Client: How can a binder cover exposed leucine, proline and aromatic side chains while also satisfying the charges scattered among them? That is the problem at this site on the Ig-like domain of mouse striated muscle-specific serine/threonine-protein kinase.

The target is: PRFESIMEDVEVGPGETARFAVVVEGKPLPDIMWYKDEVLLAESNHVSFVYEENECSLVLLSAGSQDGGVYTCTARNLAGEVSCKAELS

The starting 94-residue minibinder is: SEAELAREFRRELRELIAEAREVLDRAIEAGKAVGDEFAAEILQFKILYSQLVAVANDPNASEDILRTERTRFRRYLRGLKKFAEEVEEAARRQ

Consultant: Its second and third helices face the site. All structures and outcomes here are model predictions, so experiments might show something different. Each round mutates the binder and is compared with the baseline, the best design so far.

Client: What about tyrosine in place of Leu48, which rests against target Asp31?

Consultant: That is a large predicted loss. No reliable bound arrangement emerges, so the contacts cannot explain it.

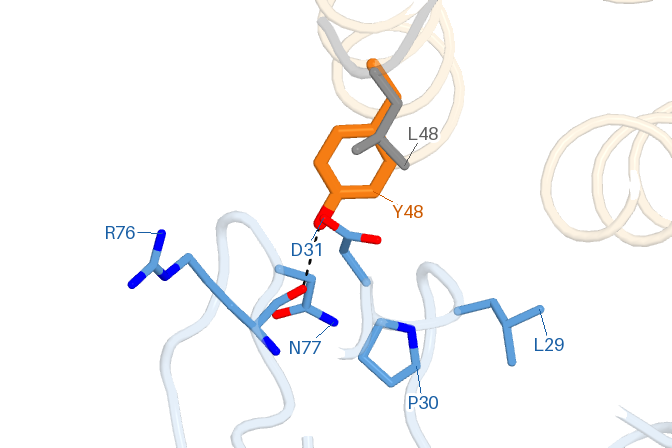
Tyrosine (orange) in place of Leu48 (gray), with target Leu29 and Asp31 (blue). Throughout, dashed lines are the polar contacts of just the one model drawn; the text goes by what most predictions agree on, which may be fewer bonds.

Client: And histidine in place of Leu43, with valine in place of Leu48? These leucines touch target Leu78 and Asp31, respectively.

Consultant: Computed binding is about unchanged, and the baseline stays. His43 only grazes Leu78 and Val48 has no lasting contact, suggesting neither leucine contributes much.

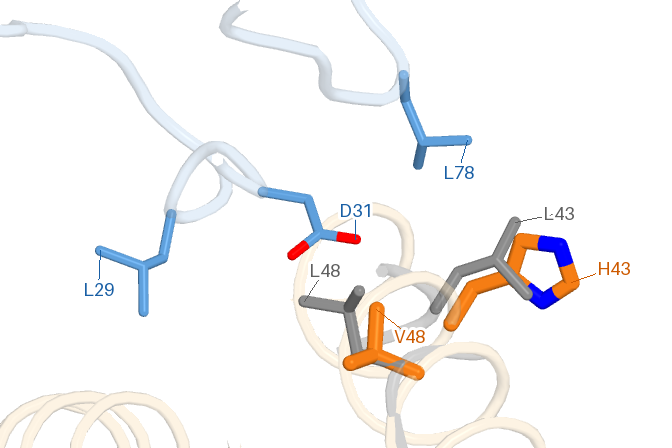
Histidine in place of Leu43 and valine in place of Leu48, with target Asp31 and Leu78.

Client: Take leucine in place of Ala40, with glutamate in place of Leu43. Ala40 skims target Pro28 and Leu78, and Leu43 meets Leu78.

Consultant: Predicted affinity is higher, and both mutations enter the baseline. Leu40 settles against Pro28 and Leu78, binder Glu43 still touches Leu78, and binder Gln44 gains a hydrogen bond to Leu78's backbone. Better coverage of this nonpolar patch may help, though neither mutation is tested alone.

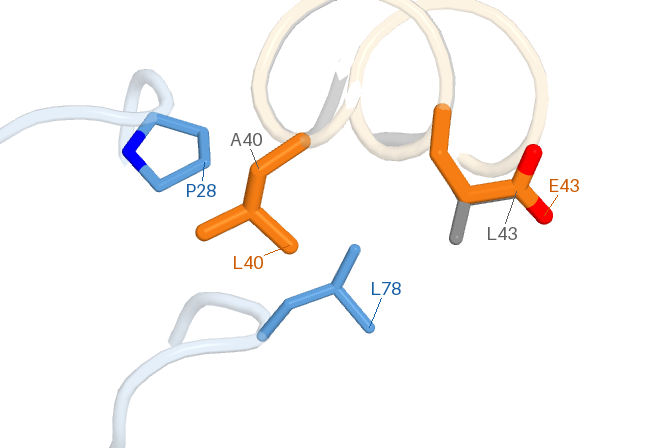
Leucine in place of Ala40 and glutamate in place of Leu43, with target Pro28 and Leu78.

Client: What of leucine in place of Glu41, which lies against target Lys27 and Pro28?

Consultant: Computed binding goes down sharply. Leu41 keeps both partners, but binder Leu40 and Glu43 lose their packing. Removing an acid beside the lysine may shift this end of the helix.

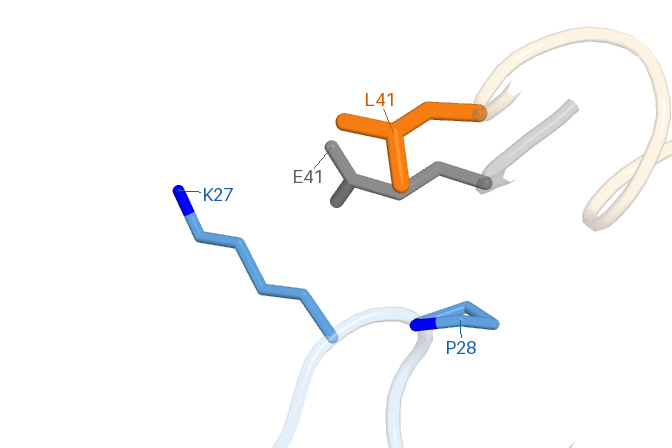
Leucine in place of Glu41, with target Lys27 and Pro28.

Client: Alanine in place of Glu63, a third-helix residue with no stable target contact?

Consultant: It is predicted to be harmless, but is not adopted. Alanine finds no partner either, which probably explains the indifference.

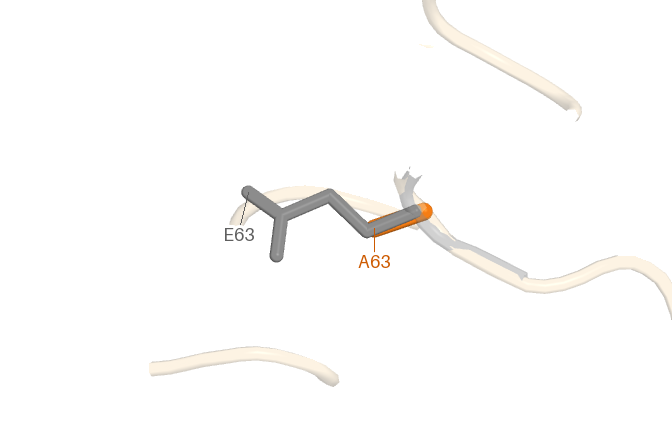
Alanine in place of Glu63, with no target residue near enough to draw.

Client: Consider asparagine in place of Thr71, with methionine in place of Leu77. Thr71 hydrogen-bonds to target Glu43 and touches target Phe49 and Tyr51, while Leu77 is off the interface.

Consultant: The pair is far inferior by the score. Asn71 keeps the hydrogen bond but loses both aromatic contacts, and Met77 stays off the target. Threonine's methyl group may matter, although methionine could share the blame.

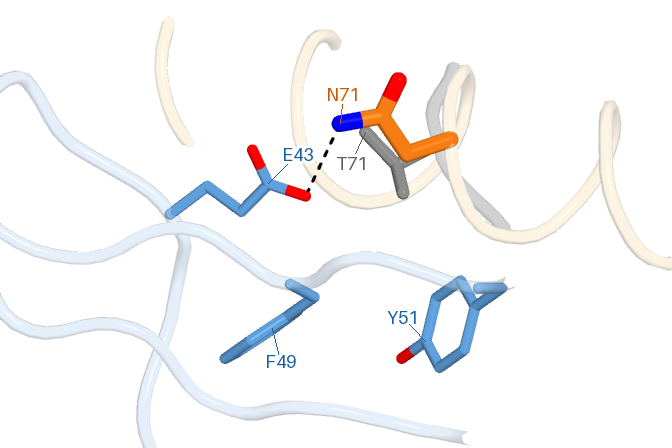
Asparagine in place of Thr71, with target Glu43, Phe49 and Tyr51.

Client: How about tyrosine in place of Arg72, which forms a salt bridge with target Asp31?

Consultant: Predicted affinity is much lower. Tyrosine touches and hydrogen-bonds to Asp31, while binder Gln44 and Ile47 lose contacts around target Asn77 and Leu78. A neutral donor apparently cannot replace the positive charge.

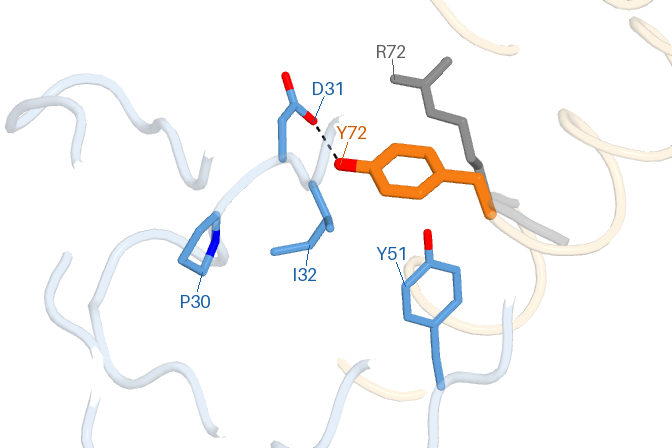
Tyrosine in place of Arg72, with target Asp31 and Ile32.

Client: And lysine in place of Asp64, which sits against target Glu43 and Ser44?

Consultant: The score hardly moves, so the baseline stands. Lysine touches only Ser44, and binder Leu48 slips off target Asp31. Charge at position 64 seems to matter little.

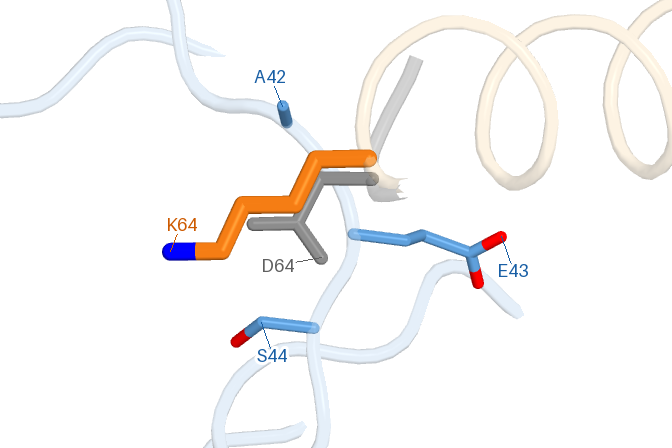
Lysine in place of Asp64, with target Glu43 and Ser44.

Client: What does tyrosine in place of Leu48 do on the present baseline, where leucine touches target Asp31?

Consultant: It gives a predicted gain and is carried forward. Tyr48 lies against Asp31 and hydrogen-bonds to the target backbone at Leu29 and Asp31, which leucine's side chain cannot do. Only binder Leu40 and Glu43 distinguish this variant from the first round's, so they may seat the helix in a way that accommodates the ring.

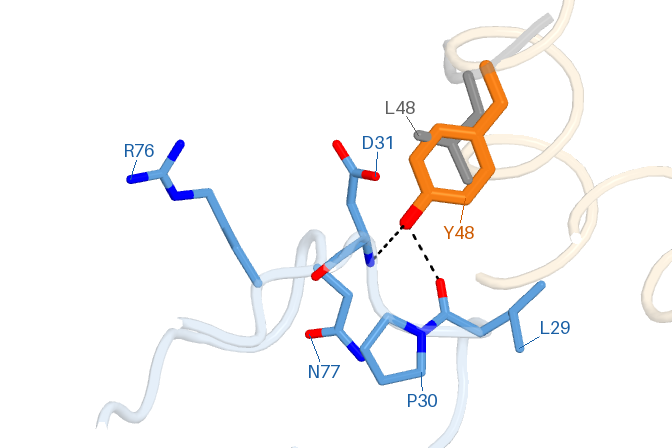
Tyrosine in place of Leu48, with target Leu29, Pro30 and Asp31.

Client: Then threonine in place of Ile47, with arginine in place of Tyr48? Ile47 touches target Leu78, and Tyr48 makes those backbone bonds.

Consultant: Computed binding goes down steeply. Arg48 forms a salt bridge with target Asp31, but the backbone bonds vanish, Thr47 leaves Leu78, and binder Leu40 and Glu43 lose their packing. Either mutation could contribute.

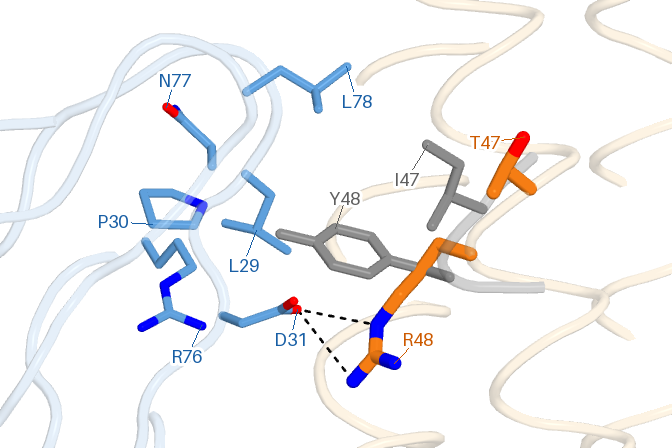
Threonine in place of Ile47 and arginine in place of Tyr48, with target Asp31 and Leu78.

Client: What about glutamine in place of Glu41, with arginine in place of Thr71? The old residues meet target Lys27 and Pro28, and target Glu43, Phe49 and Tyr51, respectively.

Consultant: Together they are predicted to be very harmful. The binder has no dependable placement. Arginine may be too long for threonine's space, but the two effects cannot be separated.

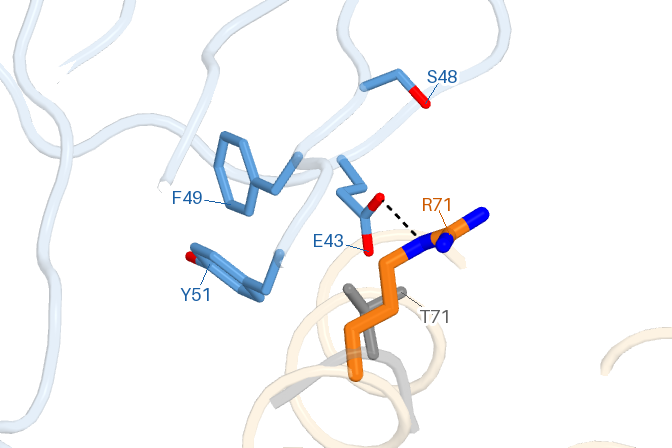
Arginine in place of Thr71, with target Glu43, Phe49 and Tyr51.

Client: Glutamine in place of Asp64, which now only brushes target Ala42, Glu43 and Ser44?

Consultant: Predicted affinity is about the same, and Asp64 stays. Glutamine is equally peripheral. The salt bridge from binder Lys82 to target Glu53 disappears, hinting that it is dispensable.

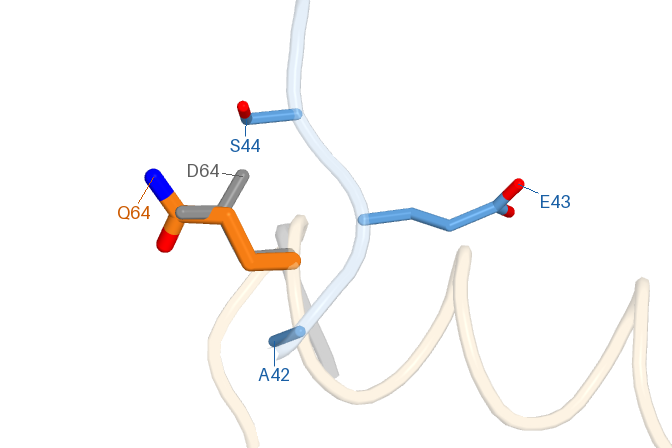
Glutamine in place of Asp64, with target Ala42, Glu43 and Ser44.

Client: Take serine in place of Thr71, with valine in place of Arg75. Thr71 meets the target's Glu43 and aromatic pair, while Arg75 lies along target Leu29 and Tyr51 and bonds to the backbone of target Pro30.

Consultant: The predicted loss is large, and no convincing complex forms. Shortening both side chains plausibly strips away packing around Tyr51, though neither can be singled out.

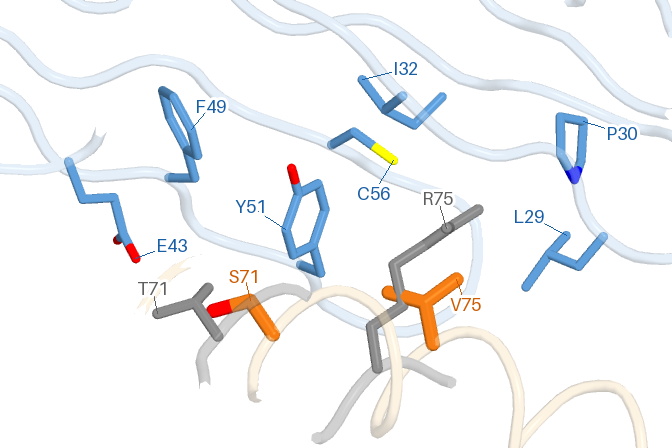
Serine in place of Thr71 and valine in place of Arg75, with target Pro30, Phe49 and Tyr51.

Client: And arginine in place of Tyr48 alone, changing the partner of target Leu29 and Asp31?

Consultant: By the score, it is far inferior. Arginine touches Asp31 and pairs with its charge, but that apparently does not make up for the ring and its backbone hydrogen bonds.

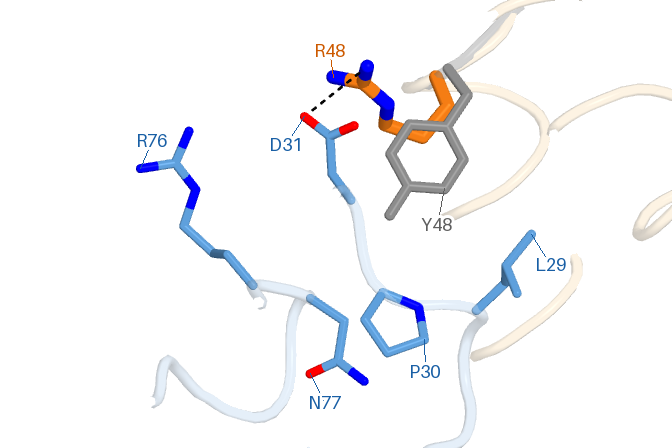
Arginine in place of Tyr48, with target Leu29 and Asp31.

Client: How about phenylalanine in place of binder Glu43, with isoleucine in place of Arg78? The glutamate touches target Leu78, and the arginine bonds to target Tyr51's backbone.

Consultant: Computed binding goes down. Phe43 retains the Leu78 contact, whereas Ile78 holds nothing on the target. The missing hydrogen bond is a plausible cause, but is not isolated.

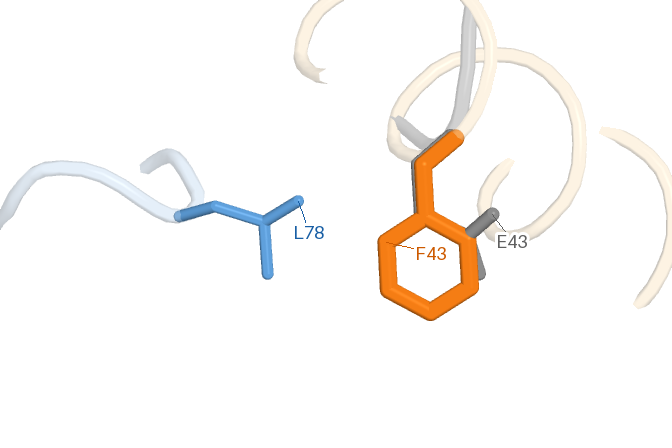
Phenylalanine in place of binder Glu43, with target Leu78.

Client: Tryptophan in place of Leu40, which covers target Pro28 and Leu78?

Consultant: Predicted affinity is far lower. Tryptophan additionally reaches target Ala79, and binder Tyr48 gains a hydrogen bond to target Asp31. However, binder Glu43 and Ile47 lose target Leu78, and binder Gln44 loses target Asn77. The bulky ring probably pries its neighbours away.

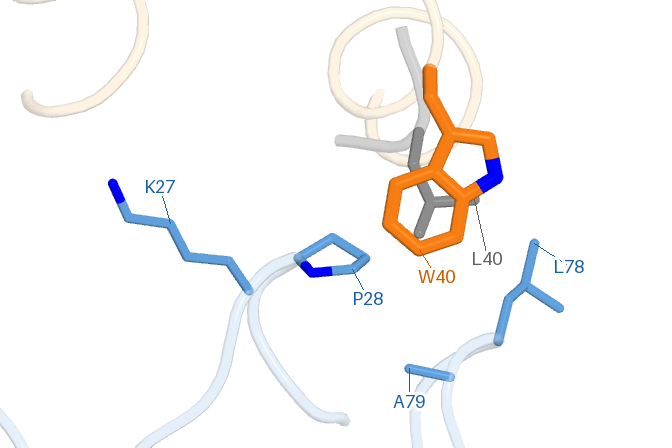
Tryptophan in place of Leu40, with target Pro28, Leu78 and Ala79.

Client: What of isoleucine in place of Tyr48, which bonds to the target backbone at Leu29 and Asp31?

Consultant: That is a predicted loss. Isoleucine scarcely reaches Asp31, and its shorter side chain with no hydroxyl likely accounts for the result.

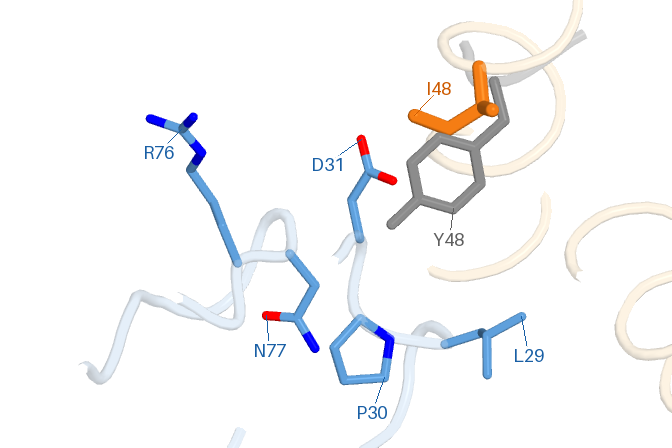
Isoleucine in place of Tyr48, with target Leu29 and Asp31.

Client: Consider leucine in place of Glu41, with phenylalanine in place of Tyr76. Glu41 meets target Lys27 and Pro28, and Tyr76 grazes target Leu29.

Consultant: This is predicted to be strongly harmful. Leu41 keeps only Pro28, Phe76 has no persistent contact, and binder Leu40 and Glu43 again lose their packing. The resemblance to the earlier round with Leu41 alone points to that mutation.

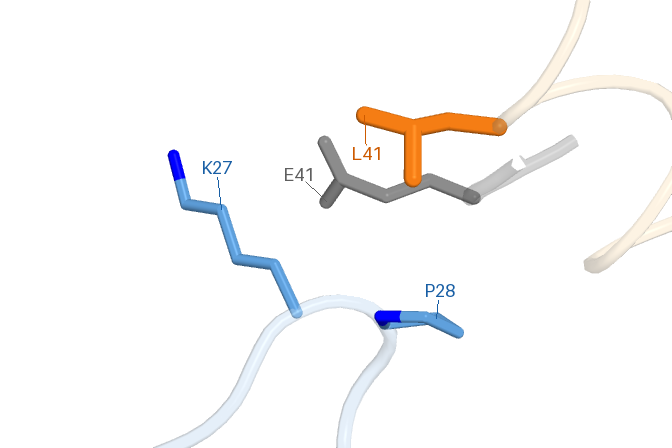
Leucine in place of Glu41, with target Lys27 and Pro28.

Client: And asparagine in place of both Thr68 and Arg72? Thr68 touches target Phe49 and bonds to target Glu43's backbone, while Arg72 pairs with target Asp31.

Consultant: Computed binding goes far down, with no trustworthy docking. Losing arginine's charge would fit the tyrosine result at position 72, but the change at 68 may also count.

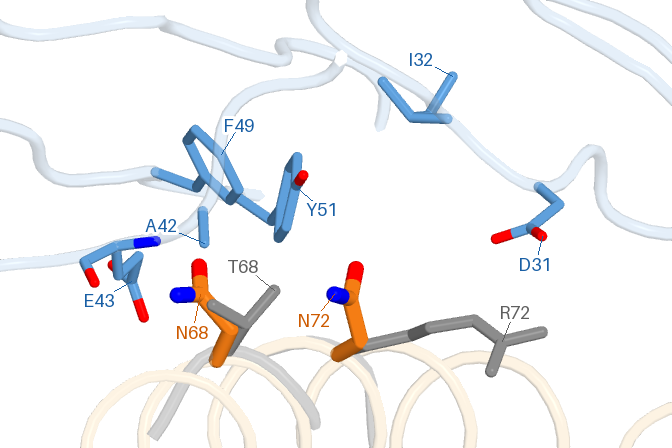
Asparagine in place of Thr68 and Arg72, overlaid on the baseline's pose, with target Asp31, Glu43 and Phe49.

Client: Which design is best overall?

Consultant: The one carrying Leu40, Glu43 and Tyr48. It is far superior to the start by the score, and its interface is predicted with confidence.

Its sequence is: SEAELAREFRRELRELIAEAREVLDRAIEAGKAVGDEFALEIEQFKIYYSQLVAVANDPNASEDILRTERTRFRRYLRGLKKFAEEVEEAARRQ

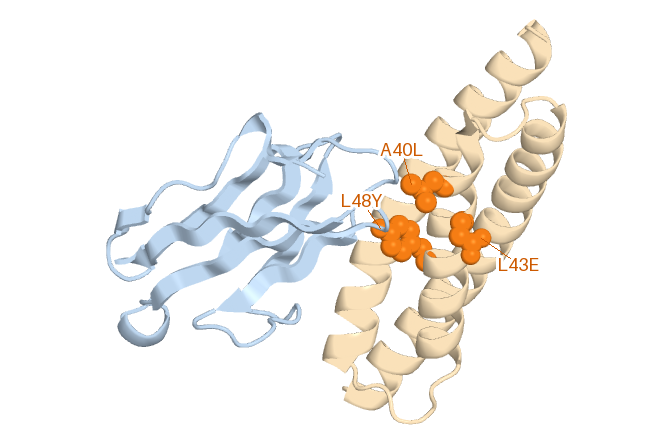
The final complex, with the target pale blue, the binder pale orange and side chains that differ from the start as orange spheres.

Client: So what does this target want from a binder?

Consultant: On the second helix, the predictions favor a medium-sized nonpolar residue at 40, joining Gln44 and Ile47 around target Leu78, with glutamate kept at 41. Position 43 seems more tolerant. With binder Leu40 and Glu43 present, they favor tyrosine at 48 to reach the target backbone.

On the third helix, they favor a positive charge at 72 for target Asp31. They also favor threonines at 68 and 71, which combine hydrogen bonds with packing against aromatic rings, and arginines at 75 and 78 to bond to the target backbone, although that evidence comes from paired mutations. Positions 63 and 64 accept the changes tried.

The predictions argue against tryptophan at 40, leucine at 41, arginine or isoleucine at 48, and neutral residues at 72. An added contact is unlikely to help if it displaces the packing around it.